# Mutating a helical minibinder against a plant Alba-like protein

The target is an Alba-like domain-containing DNA/RNA-binding protein from green plants.

Target sequence: MAQEPEKVAAEQGANAAGESGDKKDEHAARIQVSLGKKPLFFYVNLAKKLMQQHGEVQLSALGFAMSNMVSVAEILKKEKLAVEKRLTTSIDTLSDQGRPRPVRKPKMEIVLVKSDTFDEIMAAEKAAADKAAAEEAAKEGADKKAADGAAKAES

Starting 65-residue minibinder: SFSAEEFREFAVMLRALLLFFRGSKKVSDKDKKRYARKGKKAEKEGAEAMMQLAIEMIEFYESLQ

The site spanned a target helix, running from Phe64 to Lys77, and neighbouring strands carrying Glu84, Leu87, Thr89, Pro106 and Met108. The binder met it mainly with helix 1, supported by helix 3.

All structures here, and all verdicts on whether binding rose, fell or held, were computed rather than measured. Each variant was compared with its parent, the best design up to that point.

## 1. G23S

G23S yielded a binder predicted to grip the target far less firmly than the parent. Binder Gly23, at the end of helix 1, had made a backbone hydrogen bond to target Lys77, and with serine no reliable pose emerged. Glycine may allow a backbone shape or close approach that serine cannot.

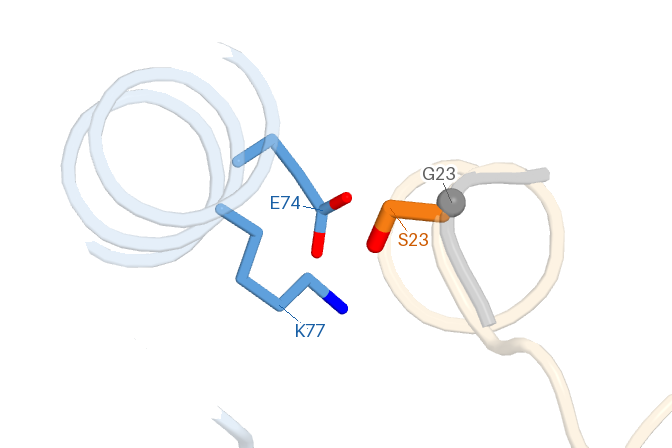
G23S overlaid on the parent's pose near target Glu74 and Lys77, with the old side chain gray, the new one orange and target residues blue. Here and below, any dashes link polar atoms that lie close in one sampled model; some don't hold up in repeat predictions, and the text doesn't count them.

## 2. E9M

The E9M variant was a much weaker binder in the modelling. Glu9, on binder helix 1, had rested against target Gly63, Phe64 and Pro106 and formed a salt bridge with Lys105. Methionine offers packing but no charge, and the binder could no longer be placed with confidence, suggesting that the ion pair mattered.

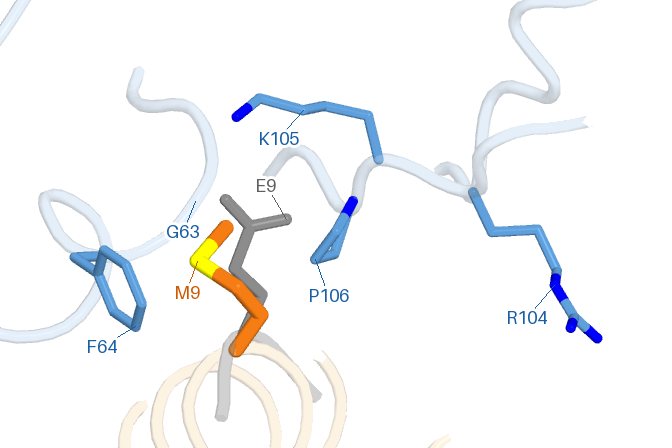
E9M overlaid on the parent's pose near target Phe64, Lys105 and Pro106.

## 3. Y61K

The computed effect of Y61K on target engagement was a large drop. From binder helix 3, Tyr61 had hydrogen-bonded to target Glu84 and leaned on Leu87. Lysine could in principle pair with the glutamate, but it gave no convincing complex, perhaps because a flexible chain cannot replace the ring's packing.

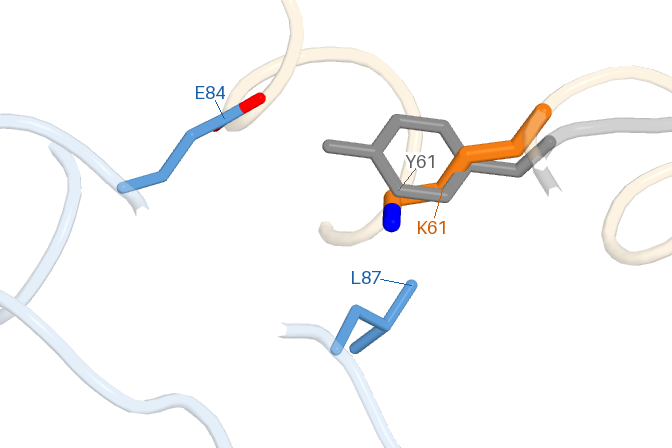
Y61K overlaid on the parent's pose beside target Glu84 and Leu87.

## 4. L19K

With L19K, the predicted complex strengthened. Leu19, on binder helix 1, had simply packed against target Val70. Lysine kept that contact and added hydrogen bonds to target Ser67, including its backbone, and Ser71. A hydrocarbon stem with a polar tip seems well suited to a valine flanked by serines. This variant became the parent.

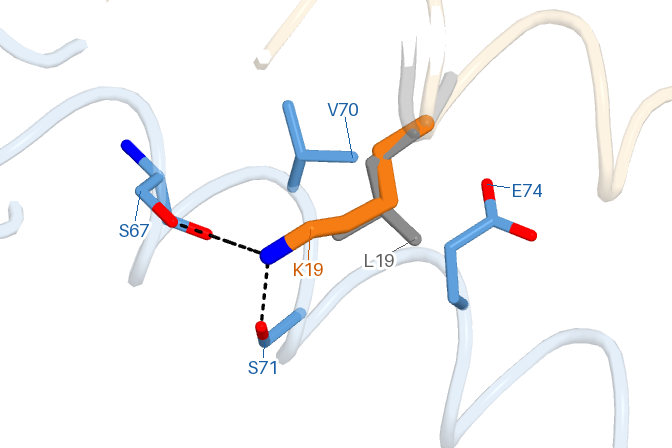
L19K beside target Ser67, Val70 and Ser71.

## 5. A16D

For predicted binding, A16D was severely detrimental. Ala16, in the middle of binder helix 1, had nestled against target Met66 and Met108, whereas aspartate left no dependable pose. Burying a carboxylate between methionines probably costs hydration with nothing in return.

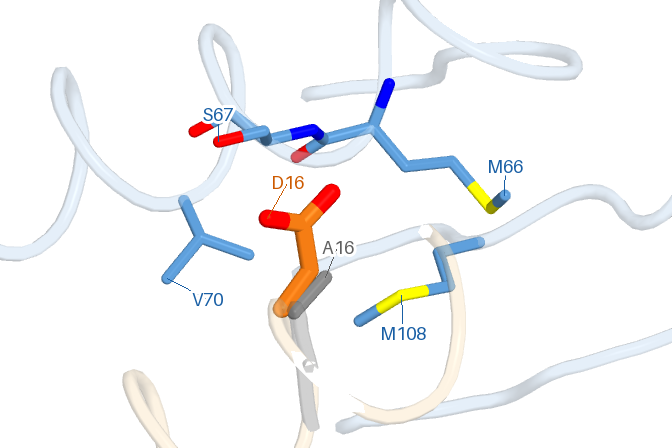
A16D overlaid on the parent's pose near target Met66, Val70 and Met108.

## 6. A16E

A16E also produced a far looser predicted grip. Glutamate lay against target Ser67 instead of the methionines, and binder Tyr61 lost its hydrogen bond and packing with target Glu84. Since both acids were larger than alanine as well as charged, either property could be responsible.

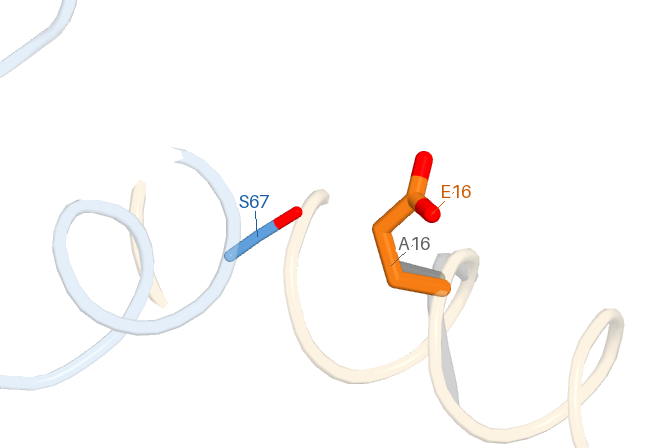
A16E near target Ser67, with the parent overlaid on the variant's pose.

## 7. E5R

The E5R variant was modelled as a much weaker binder. Glu5, early in binder helix 1, had only grazed target Lys105, and arginine found no lasting partner. The pose shifted: binder Leu17 and Ile58 left target Leu87, and binder Tyr61 lost its hydrogen bond to target Glu84. Repulsion from the target's Arg104 and Lys105 is plausible, though the direct contacts do not explain so large an effect.

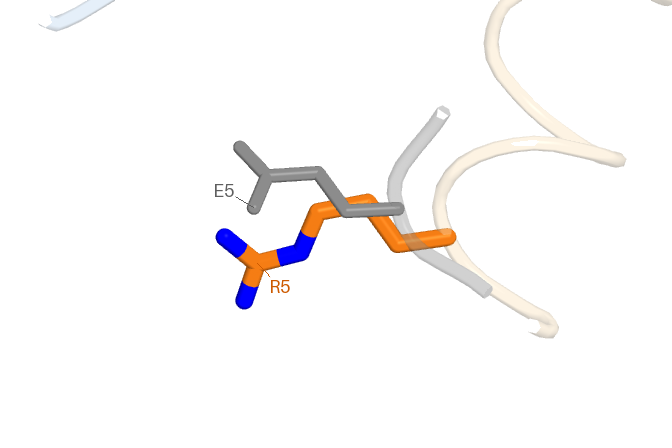
E5R with the parent overlaid on the variant's pose and no target residue close enough to draw.

## 8. I58T

Under I58T, predicted engagement fell sharply. Ile58, on binder helix 3, had covered target Leu87 and Thr89, and the threonine variant had no trustworthy pose. Threonine keeps the branched shape but is smaller and carries a hydroxyl, which may be unwelcome against leucine.

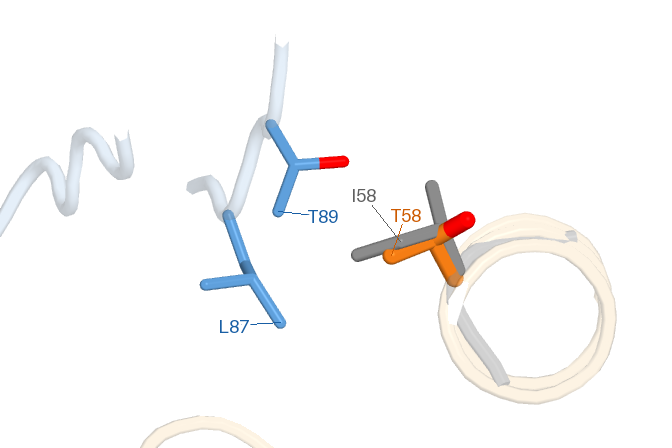
I58T overlaid on the parent's pose beside target Leu87 and Thr89.

## 9. K19F

Owing to K19F, the computed complex weakened drastically, and its arrangement became uncertain. Phenylalanine cannot make the hydrogen bonds that binder Lys19 had formed with target Ser67 and Ser71. Leucine had held a pose without them, however, so the rigid ring may also have fitted poorly beside target Val70.

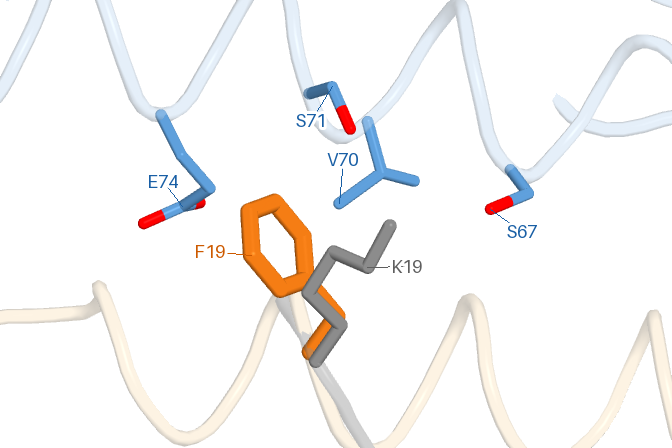
K19F overlaid on the parent's pose near target Ser67, Val70 and Ser71.

## 10. I58V

I58V was predicted to be beneficial. Binder Val58 kept isoleucine's contacts with target Leu87 and Thr89 and also touched Thr88, perhaps because the shorter side chain let helix 3 settle closer. Valine is nearly the same shape as threonine, so polarity rather than size was the likely problem with I58T. This variant, carrying L19K+I58V, became the parent.

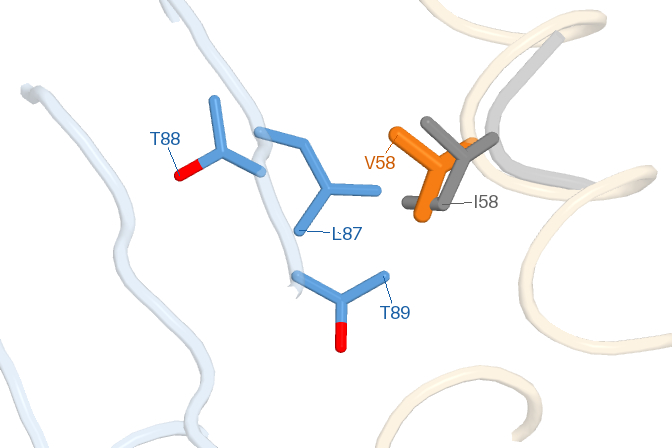
I58V beside target Leu87, Thr88 and Thr89.

## 11. E62D

E62D gave a binder expected to hold the target far less firmly. Glu62, on binder helix 3, had hydrogen-bonded to the backbone of target Leu87. With aspartate, the binder adopted a different pose in which this residue merely brushed target Arg99. The charge was unchanged, so the missing methylene probably put the strand out of reach.

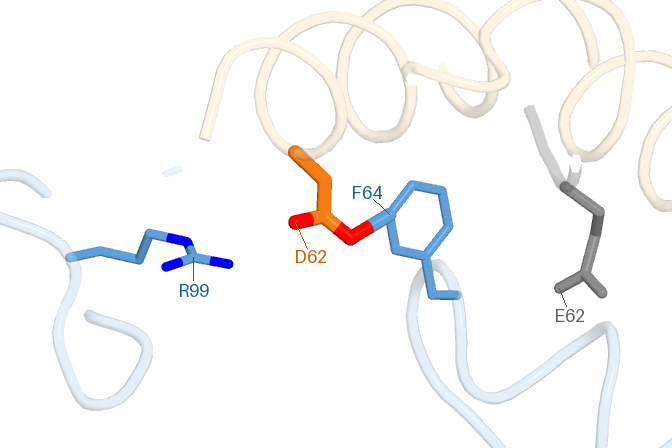
E62D near target Phe64 and Arg99, with the parent overlaid on the variant's pose.

## 12. F20W

The F20W variant was a weaker binder by prediction. Phe20, on binder helix 1, had sat against target Glu84, Leu87 and Ile110. Tryptophan kept Glu84 and Ile110 and reached Val70, Ala73 and Lys77, but gave up Leu87. Elsewhere, binder Lys25 gained a backbone hydrogen bond to target Glu84, while binder Glu6 lost its salt bridge to target Arg104. The larger ring apparently traded a good fit for a wider footprint.

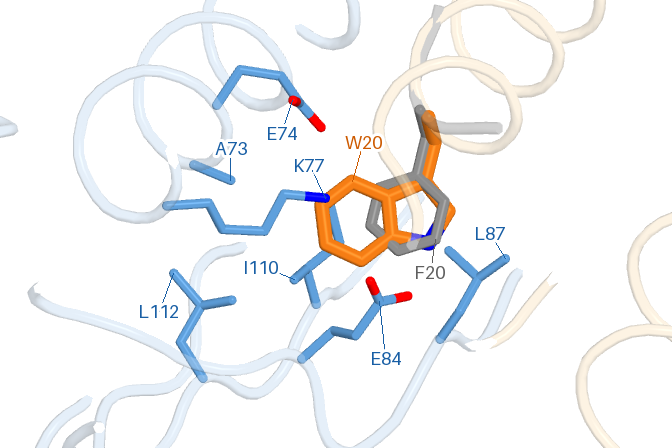
F20W among target Ala73, Lys77, Glu84, Leu87 and Ile110.

## 13. A54Q

A54Q left computed engagement comparable to the parent's, and was not carried forward. Ala54, on binder helix 3, had scarcely reached target Thr89, whereas glutamine hydrogen-bonded to it. Binder Glu6 also gained packing and a hydrogen bond to the backbone of target Arg104. Against that, binder Met13 and Ala16 left target Met108, and binder Lys25 approached the like-charged target Lys80. Gains and losses may have cancelled.

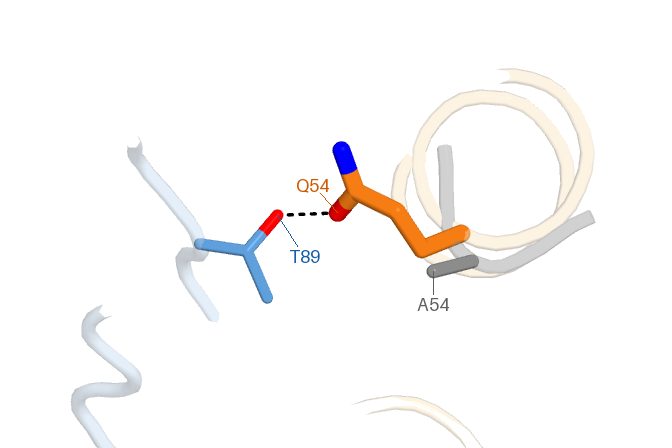
A54Q beside target Thr89.

## 14. L17R

With L17R, the modelled complex became much weaker. Leu17, on binder helix 1, had packed against target Leu87 and Met108. Arginine kept Met108 and hydrogen-bonded to Thr89 but lost Leu87, while binder Met13 and Ala16 came away from target Met108. That last loss was tolerated in A54Q, so a bulky charge in a nonpolar patch is the likelier cause.

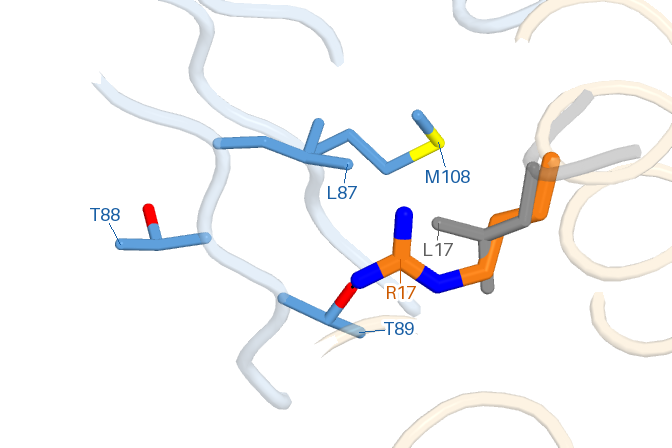
L17R near target Leu87, Thr89 and Met108.

## 15. R8I

R8I was neutral for predicted binding, and the parent stayed. At position 8 of binder helix 1, isoleucine rested on target Phe64 as arginine had, and binder Glu6 picked up packing with target Arg104. Arginine's contribution here was probably nonpolar contact rather than charge.

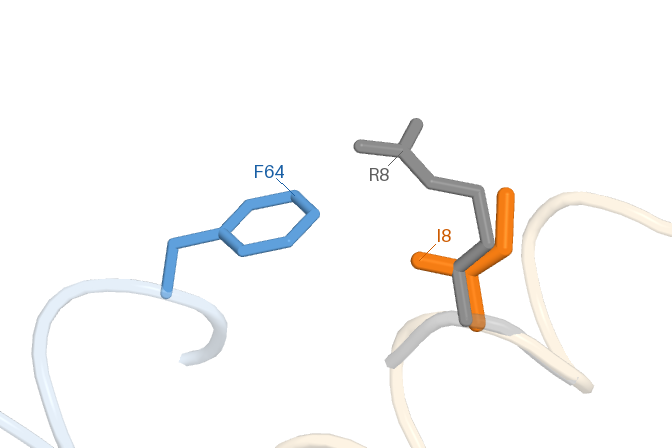
R8I beside target Phe64.

## 16. A54L

A54L yielded a less firm computed grip. Where binder Ala54 had skimmed target Thr89, leucine made no persistent target contact. Binder Leu17 also lost target Met108, and binder Val58 lost target Leu87. Since glutamine was tolerated, size alone seems insufficient as an explanation, and leucine's branched bulk may have disturbed its neighbours.

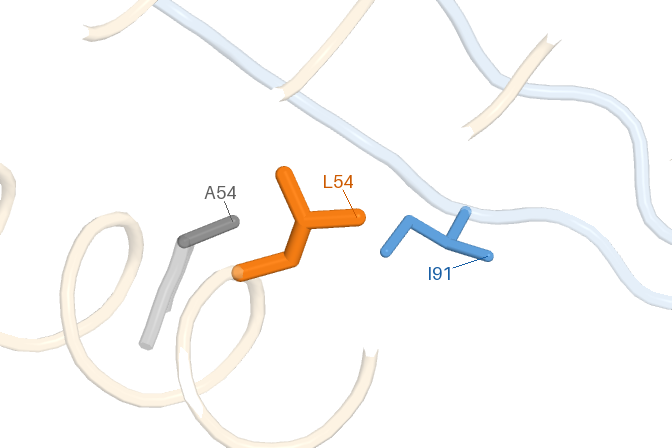
A54L near target Ile91.

## 17. L17I

The L17I variant was about equal to the parent in predicted binding and was not adopted. Binder Ile17 kept target Met108 but not Leu87, and binder Glu6 lost its salt bridge to target Arg104. Set beside L17R, this suggests that staying nonpolar mattered more than keeping the Leu87 contact.

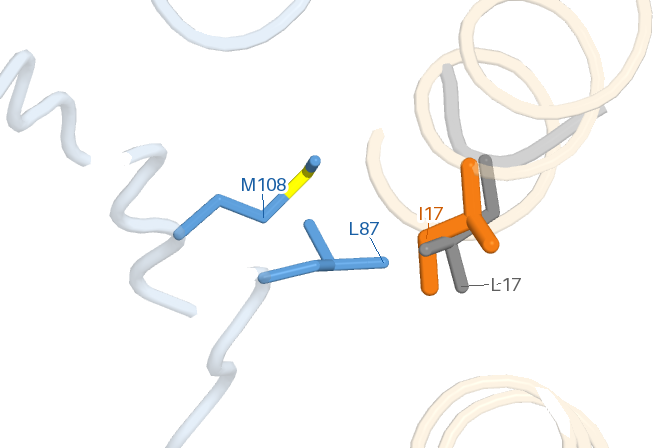
L17I beside target Leu87 and Met108.

## What this target wants from a binder

The best design was L19K+I58V. It had a confidently modelled interface and was predicted to bind far better than the starting design.

Final sequence: SFSAEEFREFAVMLRALLKFFRGSKKVSDKDKKRYARKGKKAEKEGAEAMMQLAIEMVEFYESLQ

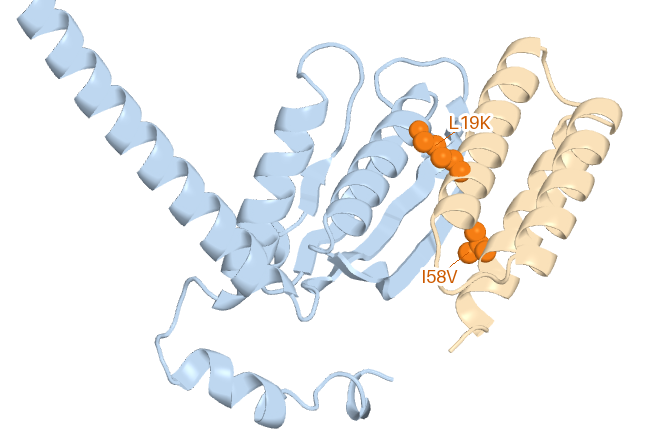
The whole final complex, with the target pale blue, the binder pale orange and the side chains changed by L19K+I58V as orange spheres.

The predictions favored a compact, nonpolar centre over target Met66, Leu87, Met108 and Ile110. On the binder, that meant alanine at 16, leucine or isoleucine at 17, phenylalanine at 20 and valine at 58. Binder Phe10, Val12 and Met13 extended this surface toward target Ile91, Phe64 and Pro106, but were never varied.

Around that centre, they favored polar groups with suitable reach: binder Glu9 for target Lys105, Lys19 for the Val70 and Ser71 patch, Tyr61 for Glu84, and Glu62 for the Leu87 backbone. Glycine was preferred at binder position 23 and glutamate at 5, while position 8 accepted isoleucine and 54 accepted glutamine.

The predictions argued against acids at binder position 16, arginine at 5 or 17, a hydroxyl at 58, a shorter acid at 62, and bulkier hydrophobes at 19, 20 or 54. A new hydrogen bond accompanied a predicted gain only where the existing packing was preserved.